# Mutating an antibody Fv against a Saprospiraceae tetratricopeptide repeat protein

The target is a tetratricopeptide repeat protein from a Saprospiraceae bacterium, possibly just one domain of it. The site is a mostly helical surface near its N-terminus, where aliphatic and aromatic side chains lie among polar and charged ones.

Target sequence: MDRVALLTSYLEETPDDPFLHFALAQEYANQQKTEEAIKKYEYLLREHPDYVGTYYHAGQAYEQLDNAERAMEIYNLGINVALRLQDKHSASELEGVKMLLEEKL

Starting Fv: VH: QVQLQQSGAELVRPGTSVKVSCKASGYTFKYSLMQWIKQRPGQGLEWIGVIVPDLGETDYNANFKGKATLTADKSSSIVYMQLSSLTSDDSAVYFCARIILLTMDGLDYWGQGTTLTVSS VL: DVVMTQTPLSLPVSLGDQASISCSSSQSLNASNGSSYLHWYLQKPGQSPKLLIYKASNRASGVPDRFSGSGSGTYFTLKISRVEAEDLGVYFCSQSLGTRTTFGGGTKLEIK

Predicted starting complex, target first:
């Protein structure tokens, strides 16, 4: 039984649910379908910019595709969102991965 | 708060069928999977199959295809497992256990188990 | 299906000892986000299994901090820093890569 198919069935009922889109992105990433995952993460960044969980994982997906410029942009956006929402844990996590990426460049 | 309550012990004859229930409370079936697991006395855990109660989708261990049938009644929040053509090899404790499809964070709640004894 | 292998089958301990249990899988359990779809359960005699550790290293609600999990890929370890009487029973690992669950063979933690 394919988890993507199950999540997609749920999306037919609530097509704008950010939690469902995020779960789909994560499952695509787990199946090593990174480009499909990124399509979902970019939807979340566009339609649900305050869904803080997106930024860490989208940045990681772009790093996997060797797109450090976009990954850095996403981490910076996510830090700003996390700070505005007073989510210190997410902000610290994003600052950490941003610093690690800077060290690679 | 989340509870999975299974039906009581069964003593049945070979060649018959039995239907075990698992009633969920404290959550909704949305985004949930219900797994069924067999454990013979003194043995490990054997996966039987899974149902998505909200959608009706099922999948089975090859060893249980034709043996086990999983169904759900969404209105009563009950999942059923029917075992057919019973033999002594079917004597075991059977568990239902839930995992949330959105996270896949393991089987966080288990039923108490239903003991099935198949004897002639 | 993913094959899960546990060692040891039996782990005799004295109360207060440290205990370590290993689980390996026939394929990687990694998610792209660094977590792993590997979980640990304890089944005490006459009871249902209870989730202890999910995604390799996260303690489930109510689980004491003497339990810790580690590992990634195909190899995982559960550690108990100081074994108490309530920790005795059979430990199982499992995977949740997809909807088809498989379990390790179990490790019986018992008093020597």
């Amino acid at each position: 039984m394919d988890r993507v198919a199950l999540l997609t069935s749920y999306l037919e009922e609530t097509p704008d649910d950010p939690f469902l889109h995020f779960a789909l992105a994560q499952e695509y990433a787990n199946q090593q379908k990174t480009e499909e995952a990124i399509k979902k993460y970019e939807y979340l960044l566009r339609e649900h910019p305050d869904y803080v969980g997106t930024y860490y994982h989208a940045g990681q997906a772009y790093e996997q595709l060797d797109n450090a410029e976009r990954a850095m942009e996403i981490y910076n956006l996510g830090i700003n969102v996390a700070l505005r929402l007073q989510d210190k844990h997410s902000a610290s996590e994003l600052e950490g991965v941003k610093m690690l990426l800077e060290e690679k460049l | 708060q989340v509870q999975l309550q299974q039906s009581g012990a069964e003593l049945v004859r070979p060649g018959t069928s039995v239907k075990v229930s698992c009633k969920a409370s404290g959550y909704t079936f949305k985004y949930s999977l219900m797994q069924w697991i067999k454990q013979r006395p003194g043995q490990g855990l054997e996966w039987i199959g899974v149902i998505v109660p909200d959608l009706g989708e099922t999948d089975y261990n090859a060893n249980f295809k034709g043996k086990a049938t999983l169904t759900a009644d969404k209105s009563s929040s009950i999942v059923y497992m029917q075992l057919s053509s019973l033999t002594s090899d079917d004597s075991a404790v059977y568990f239902c256990a839930r995992i949330i499809l959105l996270t896949m964070d393991g089987l966080d709640y288990w039923g108490q188990g239903t003991t099935l004894t198949v004897s002639s | 299906d993913v094959v899960m292998t546990q060692t040891p089958l039996s782990l005799p301990v004295s109360l207060g000892d440290q205990a370590s249990i290993s689980c390996s899988s026939s394929q990687s359990l990694n998610a792209s986000n660094g977590s792993s779809y590997l979980h640990w359960y304890l089944q005490k005699p006459g009871q249902s299994p209870k989730l202890l550790i999910y995604k390799a290293s996260n303690r489930a609600s109510g689980v004491p901090d003497r339990f810790s999990g580690s590992g990634s890929g195909t190899y995982f370890t559960l550690k108990i820093s100081r074994v108490e009487a309530e920790d005795l029973g059979v430990y199982f690992c499992s995977q949740s890569l997809g909807t088809r669950t498989t379990f390790g063979g179990g490790t019986k933690l018992e008093i020597k």

Numbering runs sequentially along each chain, not by an antibody scheme. All structures and outcomes here are computed predictions that no measurement has verified. The starting Fv, which the model cannot place reliably on the target, is the first lead.

## Design 1: heavy T58S

The heavy T58S variant, set against the starting Fv, is a weaker predicted binder. This CDR-H2 mutation keeps the hydroxyl and drops a methyl group. Neither version docks convincingly, so contacts cannot explain the difference.

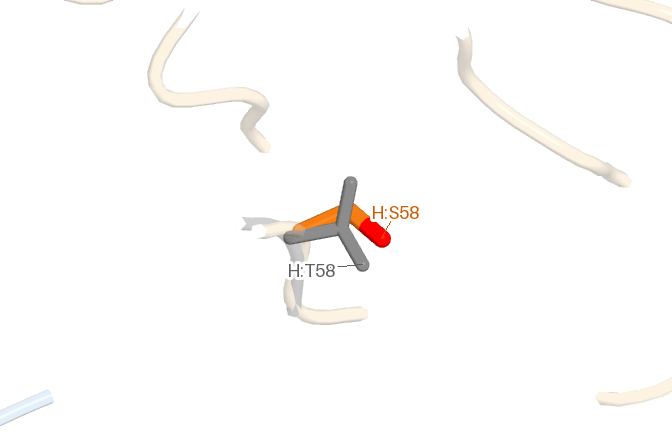
Heavy T58S, with the old binder laid onto the new pose, shows the old side chain in gray and the new in orange, while target residues, blue in close-ups, are too distant to appear. Each close-up shows one of several predicted models, with close polar atoms joined by dashes; the text counts only contacts that most of the models share.

## Design 2: heavy L33H

The CDR-H1 mutation heavy L33H is predicted to weaken binding. A polar imidazole replaces an aliphatic side chain, but there is still no dependable binding mode to interpret.

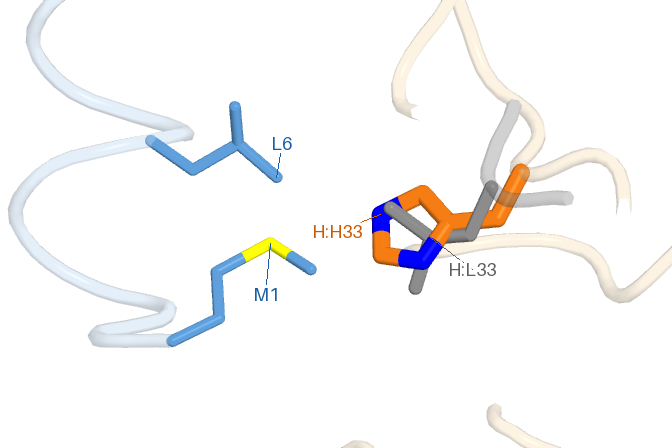
Heavy L33H is shown with target Met1 and Leu6.

## Design 3: heavy D54G, light A31G/S32A

Due to heavy D54G and light A31G/S32A, the modelled interaction is undermined. These remove a carboxylate from CDR-H2 and a methyl and a hydroxyl from CDR-L1. Placement stays uncertain, and no single mutation can be blamed.

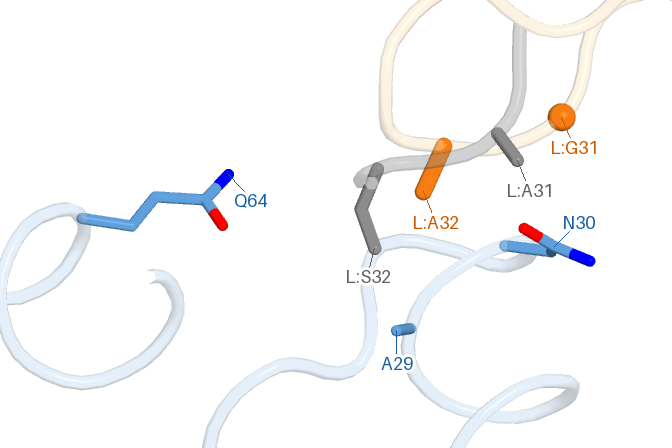
Light A31G/S32A is shown with target Ala29, Asn30 and Gln64.

## Design 4: heavy L101M

The heavy L101M variant is expected to bind more weakly than the current lead. Methionine keeps this CDR-H3 position hydrophobic but is unbranched and more flexible. Without a settled pose, the cause remains open.

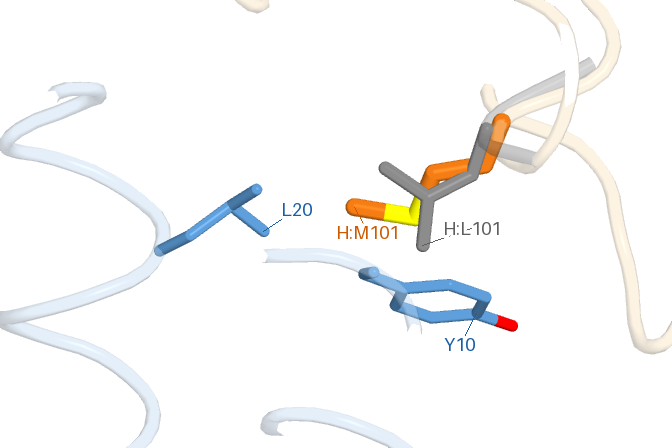
Heavy L101M appears with target Tyr10 and Leu20, the old binder laid onto the new pose.

## Design 5: heavy D54G, light A31G/S35N

Heavy D54G in CDR-H2, with light A31G/S35N in CDR-L1, weakens predicted binding. Two new glycines could loosen the loops, though there are no reliable contacts to judge by. The starting Fv remains the current lead.

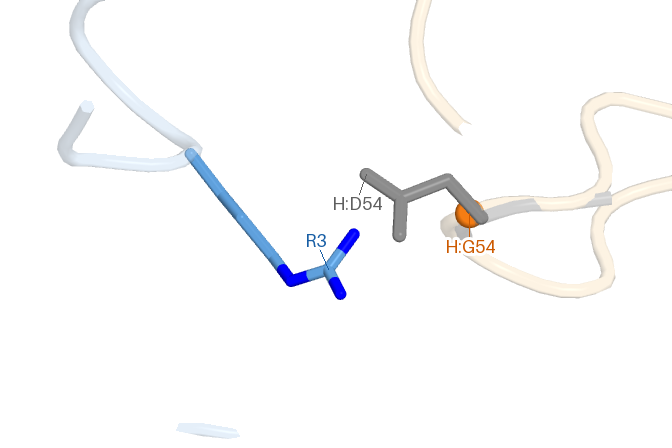
Heavy D54G appears with target Arg3, the old binder laid onto the new pose.

## Design 6: heavy E57K

Due to heavy E57K, the predicted interaction is reinforced. The Fv now takes a defined pose, with heavy Lys57 in CDR-H2 hydrogen bonding to target Ser9. The target is acidic overall, so replacing a carboxylate with an amine plausibly improves the electrostatics while supplying a donor. This becomes the current lead.

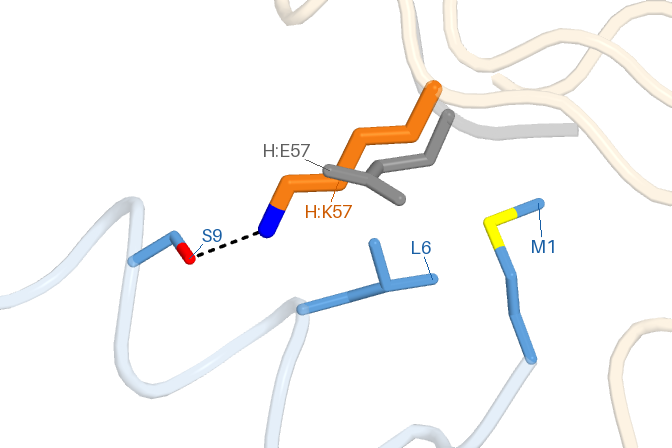
Heavy E57K is shown with target Met1, Leu6 and Ser9.

## Design 7: heavy D54A

Set against the current lead, the heavy D54A variant is a weaker binder in the model. Heavy Asp54 rests against target Tyr10 and lies near the similarly charged target Glu13. Alanine removes that possible repulsion, yet the pose becomes unreliable. The contact with the tyrosine, or aspartate's influence on loop shape, may outweigh the charge penalty.

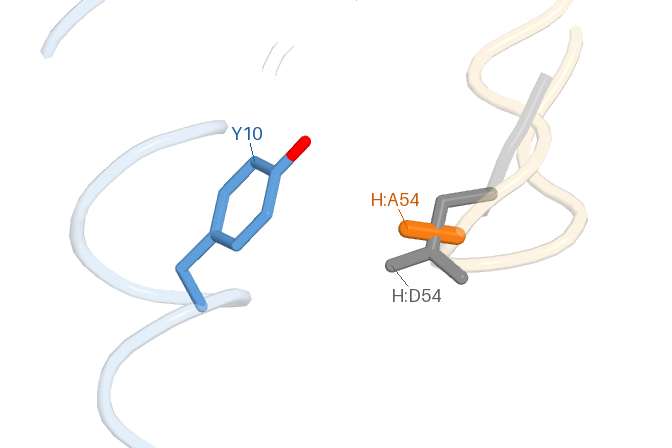
Heavy D54A is shown with target Tyr10.

## Design 8: heavy T58I

The CDR-H2 mutation heavy T58I strengthens predicted binding. Threonine and isoleucine both only graze target Met1, so contacts do not explain the gain. Given the earlier serine result, a larger, more hydrophobic residue may support the loop better. The current lead now carries heavy E57K/T58I.

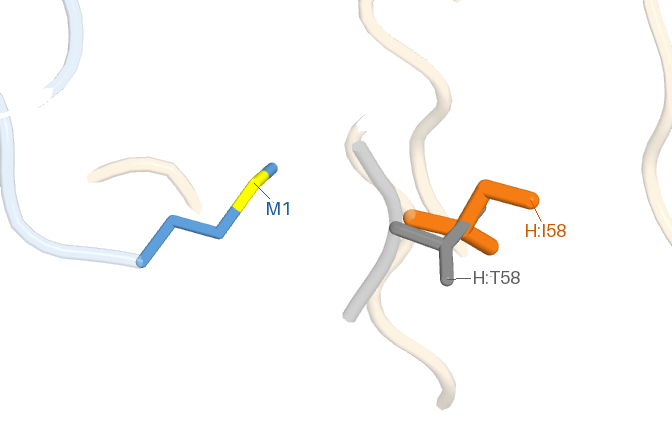
Heavy T58I is shown with target Met1.

## Design 9: light S36I

With light S36I, the computed interaction is undermined. Neither residue at this CDR-L1 position touches the target consistently, but its neighbours shift. Light Ala31 and Asn33 gain contact with target Asn30 and Gln26 respectively, and light Ser32 trades packing against target Ala29 for a hydrogen bond to its backbone.

Meanwhile, heavy Tyr31 loses its hydrogen bond to target Asp17, and heavy Leu102 leaves target Leu20. Those heavy-chain contacts may be worth more than the light chain gains.

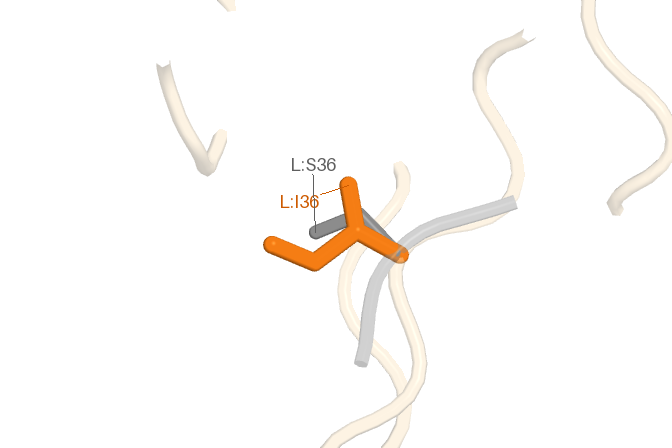
Light S36I is shown with no target residue near enough to draw.

## Design 10: heavy L55F

The heavy L55F variant is a much weaker predicted binder than the current lead. Heavy Leu55 in CDR-H2 lies against target Leu6, Ser9 and Tyr10, along one helix face. Phenylalanine instead meets target Tyr10, Thr14 and Leu20 in a different pose. The rigid ring probably cannot fit where leucine does, despite being hydrophobic too.

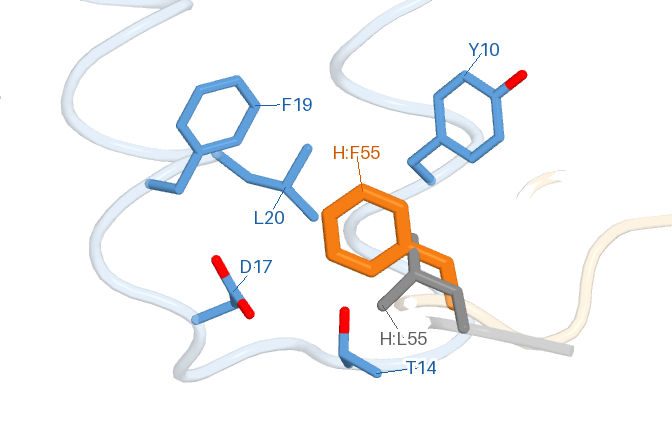
Heavy L55F appears with target Tyr10, Thr14, Asp17, Phe19 and Leu20, the old binder laid onto the new pose.

## Design 11: light A31G/N33D/G98T

Light A31G/N33D/G98T, spanning CDR-L1 and CDR-L3, is expected to weaken binding. Light Asn33 sits against target His57, whereas the aspartate only brushes it and target Gln26. Light position 31 still skims target Asn30, and light position 98 makes no lasting contact either way.

Elsewhere, light Ser32 gains a hydrogen bond to the target Gln26 backbone, light Tyr37 loses its bond to target Asn30, and heavy Asp54 approaches target Glu13. The last two shifts could explain the decline, but cannot be assigned to one mutation.

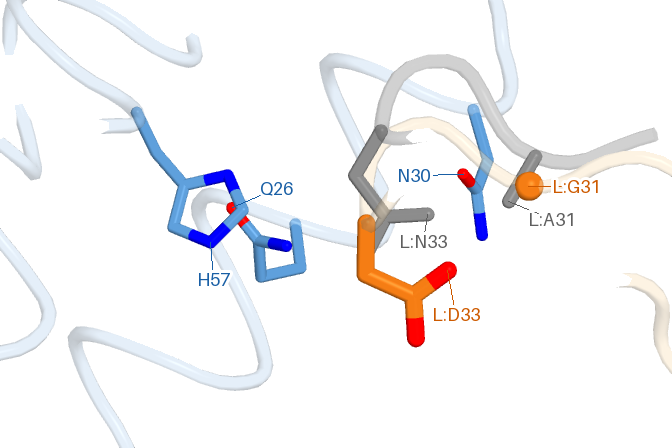
Light A31G/N33D is shown with target Gln26, Asn30 and His57.

## Design 12: heavy L101V

With heavy L101V, the predicted interaction is essentially undisturbed. Heavy Leu101 nestles among target Arg3, Leu6, Leu7 and Tyr10, and its backbone hydrogen bonds to that arginine. Valine keeps everything except the contact with target Leu6, so a smaller branched hydrophobe seems sufficient. With no clear gain, the current lead keeps leucine.

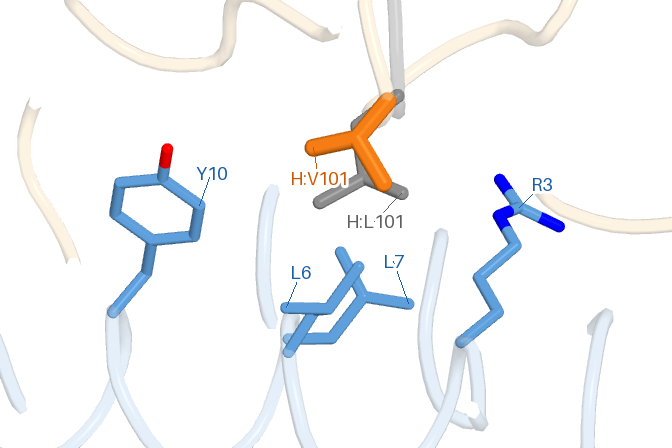
Heavy L101V is shown with target Arg3, Leu6, Leu7 and Tyr10.

## Design 13: heavy L101N

The CDR-H3 mutation heavy L101N greatly weakens predicted binding, and the Fv no longer docks reliably. Asparagine is close to leucine in size, but its amide would have to shed water to sit against target Leu6, Leu7 and Tyr10. Since valine is tolerated, polarity is the likely problem. The methionine result, from the starting background, hints that shape also matters.

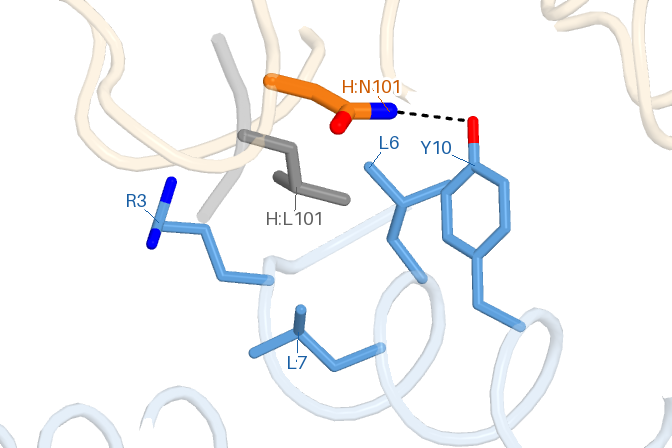
Heavy L101N is shown with target Arg3, Leu6, Leu7 and Tyr10.

## Design 14: heavy K57T

Due to heavy K57T, the modelled interaction is severely undermined. In the current lead, heavy Lys57 lies against target Met1 and Leu6, while threonine leaves no trustworthy pose. Removing the original glutamate therefore seems insufficient. Lysine's long aliphatic stem, its positive charge, or both probably contribute.

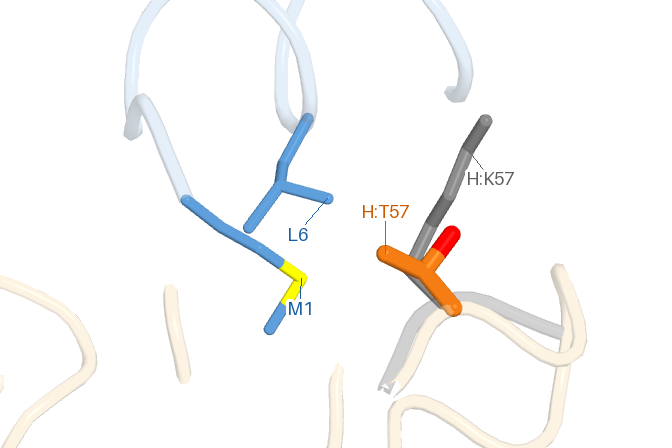
Heavy K57T appears with target Met1 and Leu6, the variant laid onto the earlier design's pose.

## Design 15: heavy I58T, light A31P/Y37W

The variant combining heavy I58T with light A31P/Y37W is a weaker predicted binder than the current lead. Light Pro31 meets target Asn30 more fully than alanine does, but light Trp37 gives up tyrosine's hydrogen bond to that residue and only grazes target Gln26.

Heavy position 58 stays marginal at target Met1. Heavy Lys30 gains contact with target Tyr10 and a salt bridge to target Glu13, while heavy Leu55 loses target Leu6 and Ser9, and heavy Lys57 loses target Met1. Undoing T58I and losing the tyrosine hydroxyl are both plausible costs, inseparable here.

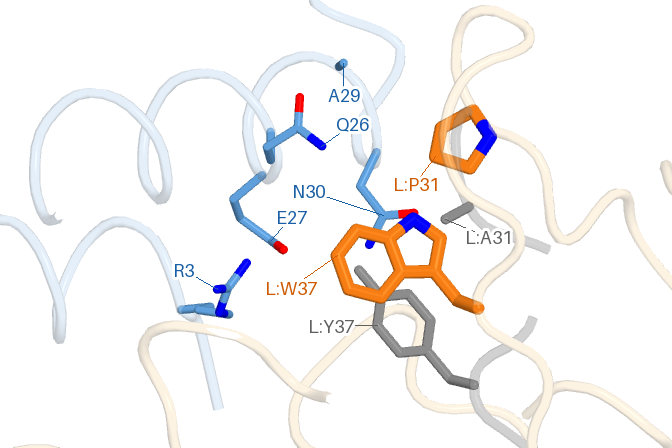
Light A31P/Y37W is shown with target Arg3, Gln26, Glu27, Ala29 and Asn30.

## Design 16: heavy I100N, light S32A/N33D

Heavy I100N in CDR-H3, with light S32A/N33D in CDR-L1, strengthens predicted binding, and all three are kept. Light Asp33 stays against target His57 and adds a hydrogen bond to target Gln26, whose amide can donate to a carboxylate. Light Ala32 loses serine's side-chain bond to target Asn30 but retains the backbone bond and the contact with target Ala29. Heavy position 100 has no persistent contact before or after.

The new hydrogen bond is a tempting explanation, but both light mutations also appear in earlier losing combinations, so the credit belongs to the set.

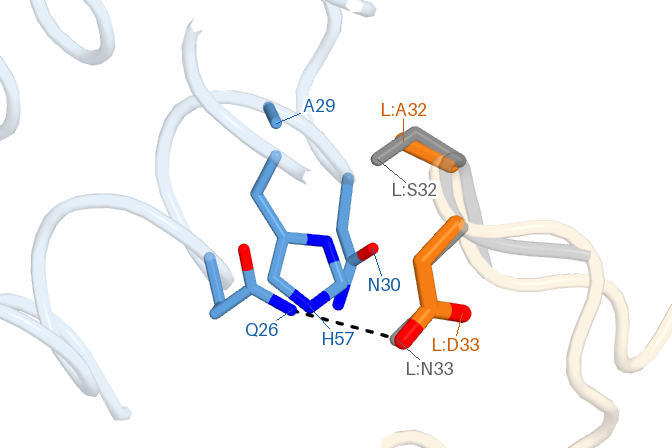
Light S32A/N33D is shown with target Gln26, Ala29, Asn30 and His57.

## Heavy E57K/T58I/I100N with light S32A/N33D

Design 16 is the best overall. Its predicted binding is far better than that of the starting Fv, although confidence in the interface is only moderate.

Final Fv: VH: QVQLQQSGAELVRPGTSVKVSCKASGYTFKYSLMQWIKQRPGQGLEWIGVIVPDLGKIDYNANFKGKATLTADKSSSIVYMQLSSLTSDDSAVYFCARINLLTMDGLDYWGQGTTLTVSS VL: DVVMTQTPLSLPVSLGDQASISCSSSQSLNAADGSSYLHWYLQKPGQSPKLLIYKASNRASGVPDRFSGSGSGTYFTLKISRVEAEDLGVYFCSQSLGTRTTFGGGTKLEIK

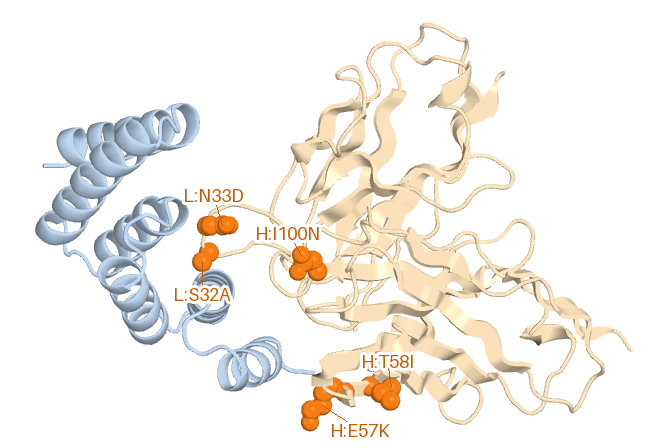
The whole final complex shows the target in pale blue and the binder in pale orange, with side chains that differ from the start as orange spheres.

## What this target wants from a binder

The predictions favor heavy-chain hydrophobic coverage of target Met1, Leu6, Leu7 and Tyr10. That means leucine at heavy 55, lysine at heavy 57, and leucine or valine at heavy 101, alongside heavy Val52. Isoleucine is preferred at heavy 58, perhaps indirectly.

Hydrogen bonds surround this patch in the final model. Heavy Asp54 pairs with target Tyr10, heavy Tyr31 with target Asp17, and the backbones of heavy Leu101 and Leu102 with target Arg3. Light Tyr37 engages target Asn30, light Thr99 the backbone of target Met1, and light Asp33, favored only in its final combination, target Gln26.

The predictions argue most strongly against a bulky ring at heavy 55, a short polar residue at heavy 57 and an amide at heavy 101. They also disfavor an acid at heavy 57 and trimming heavy Asp54 merely because a like charge is nearby.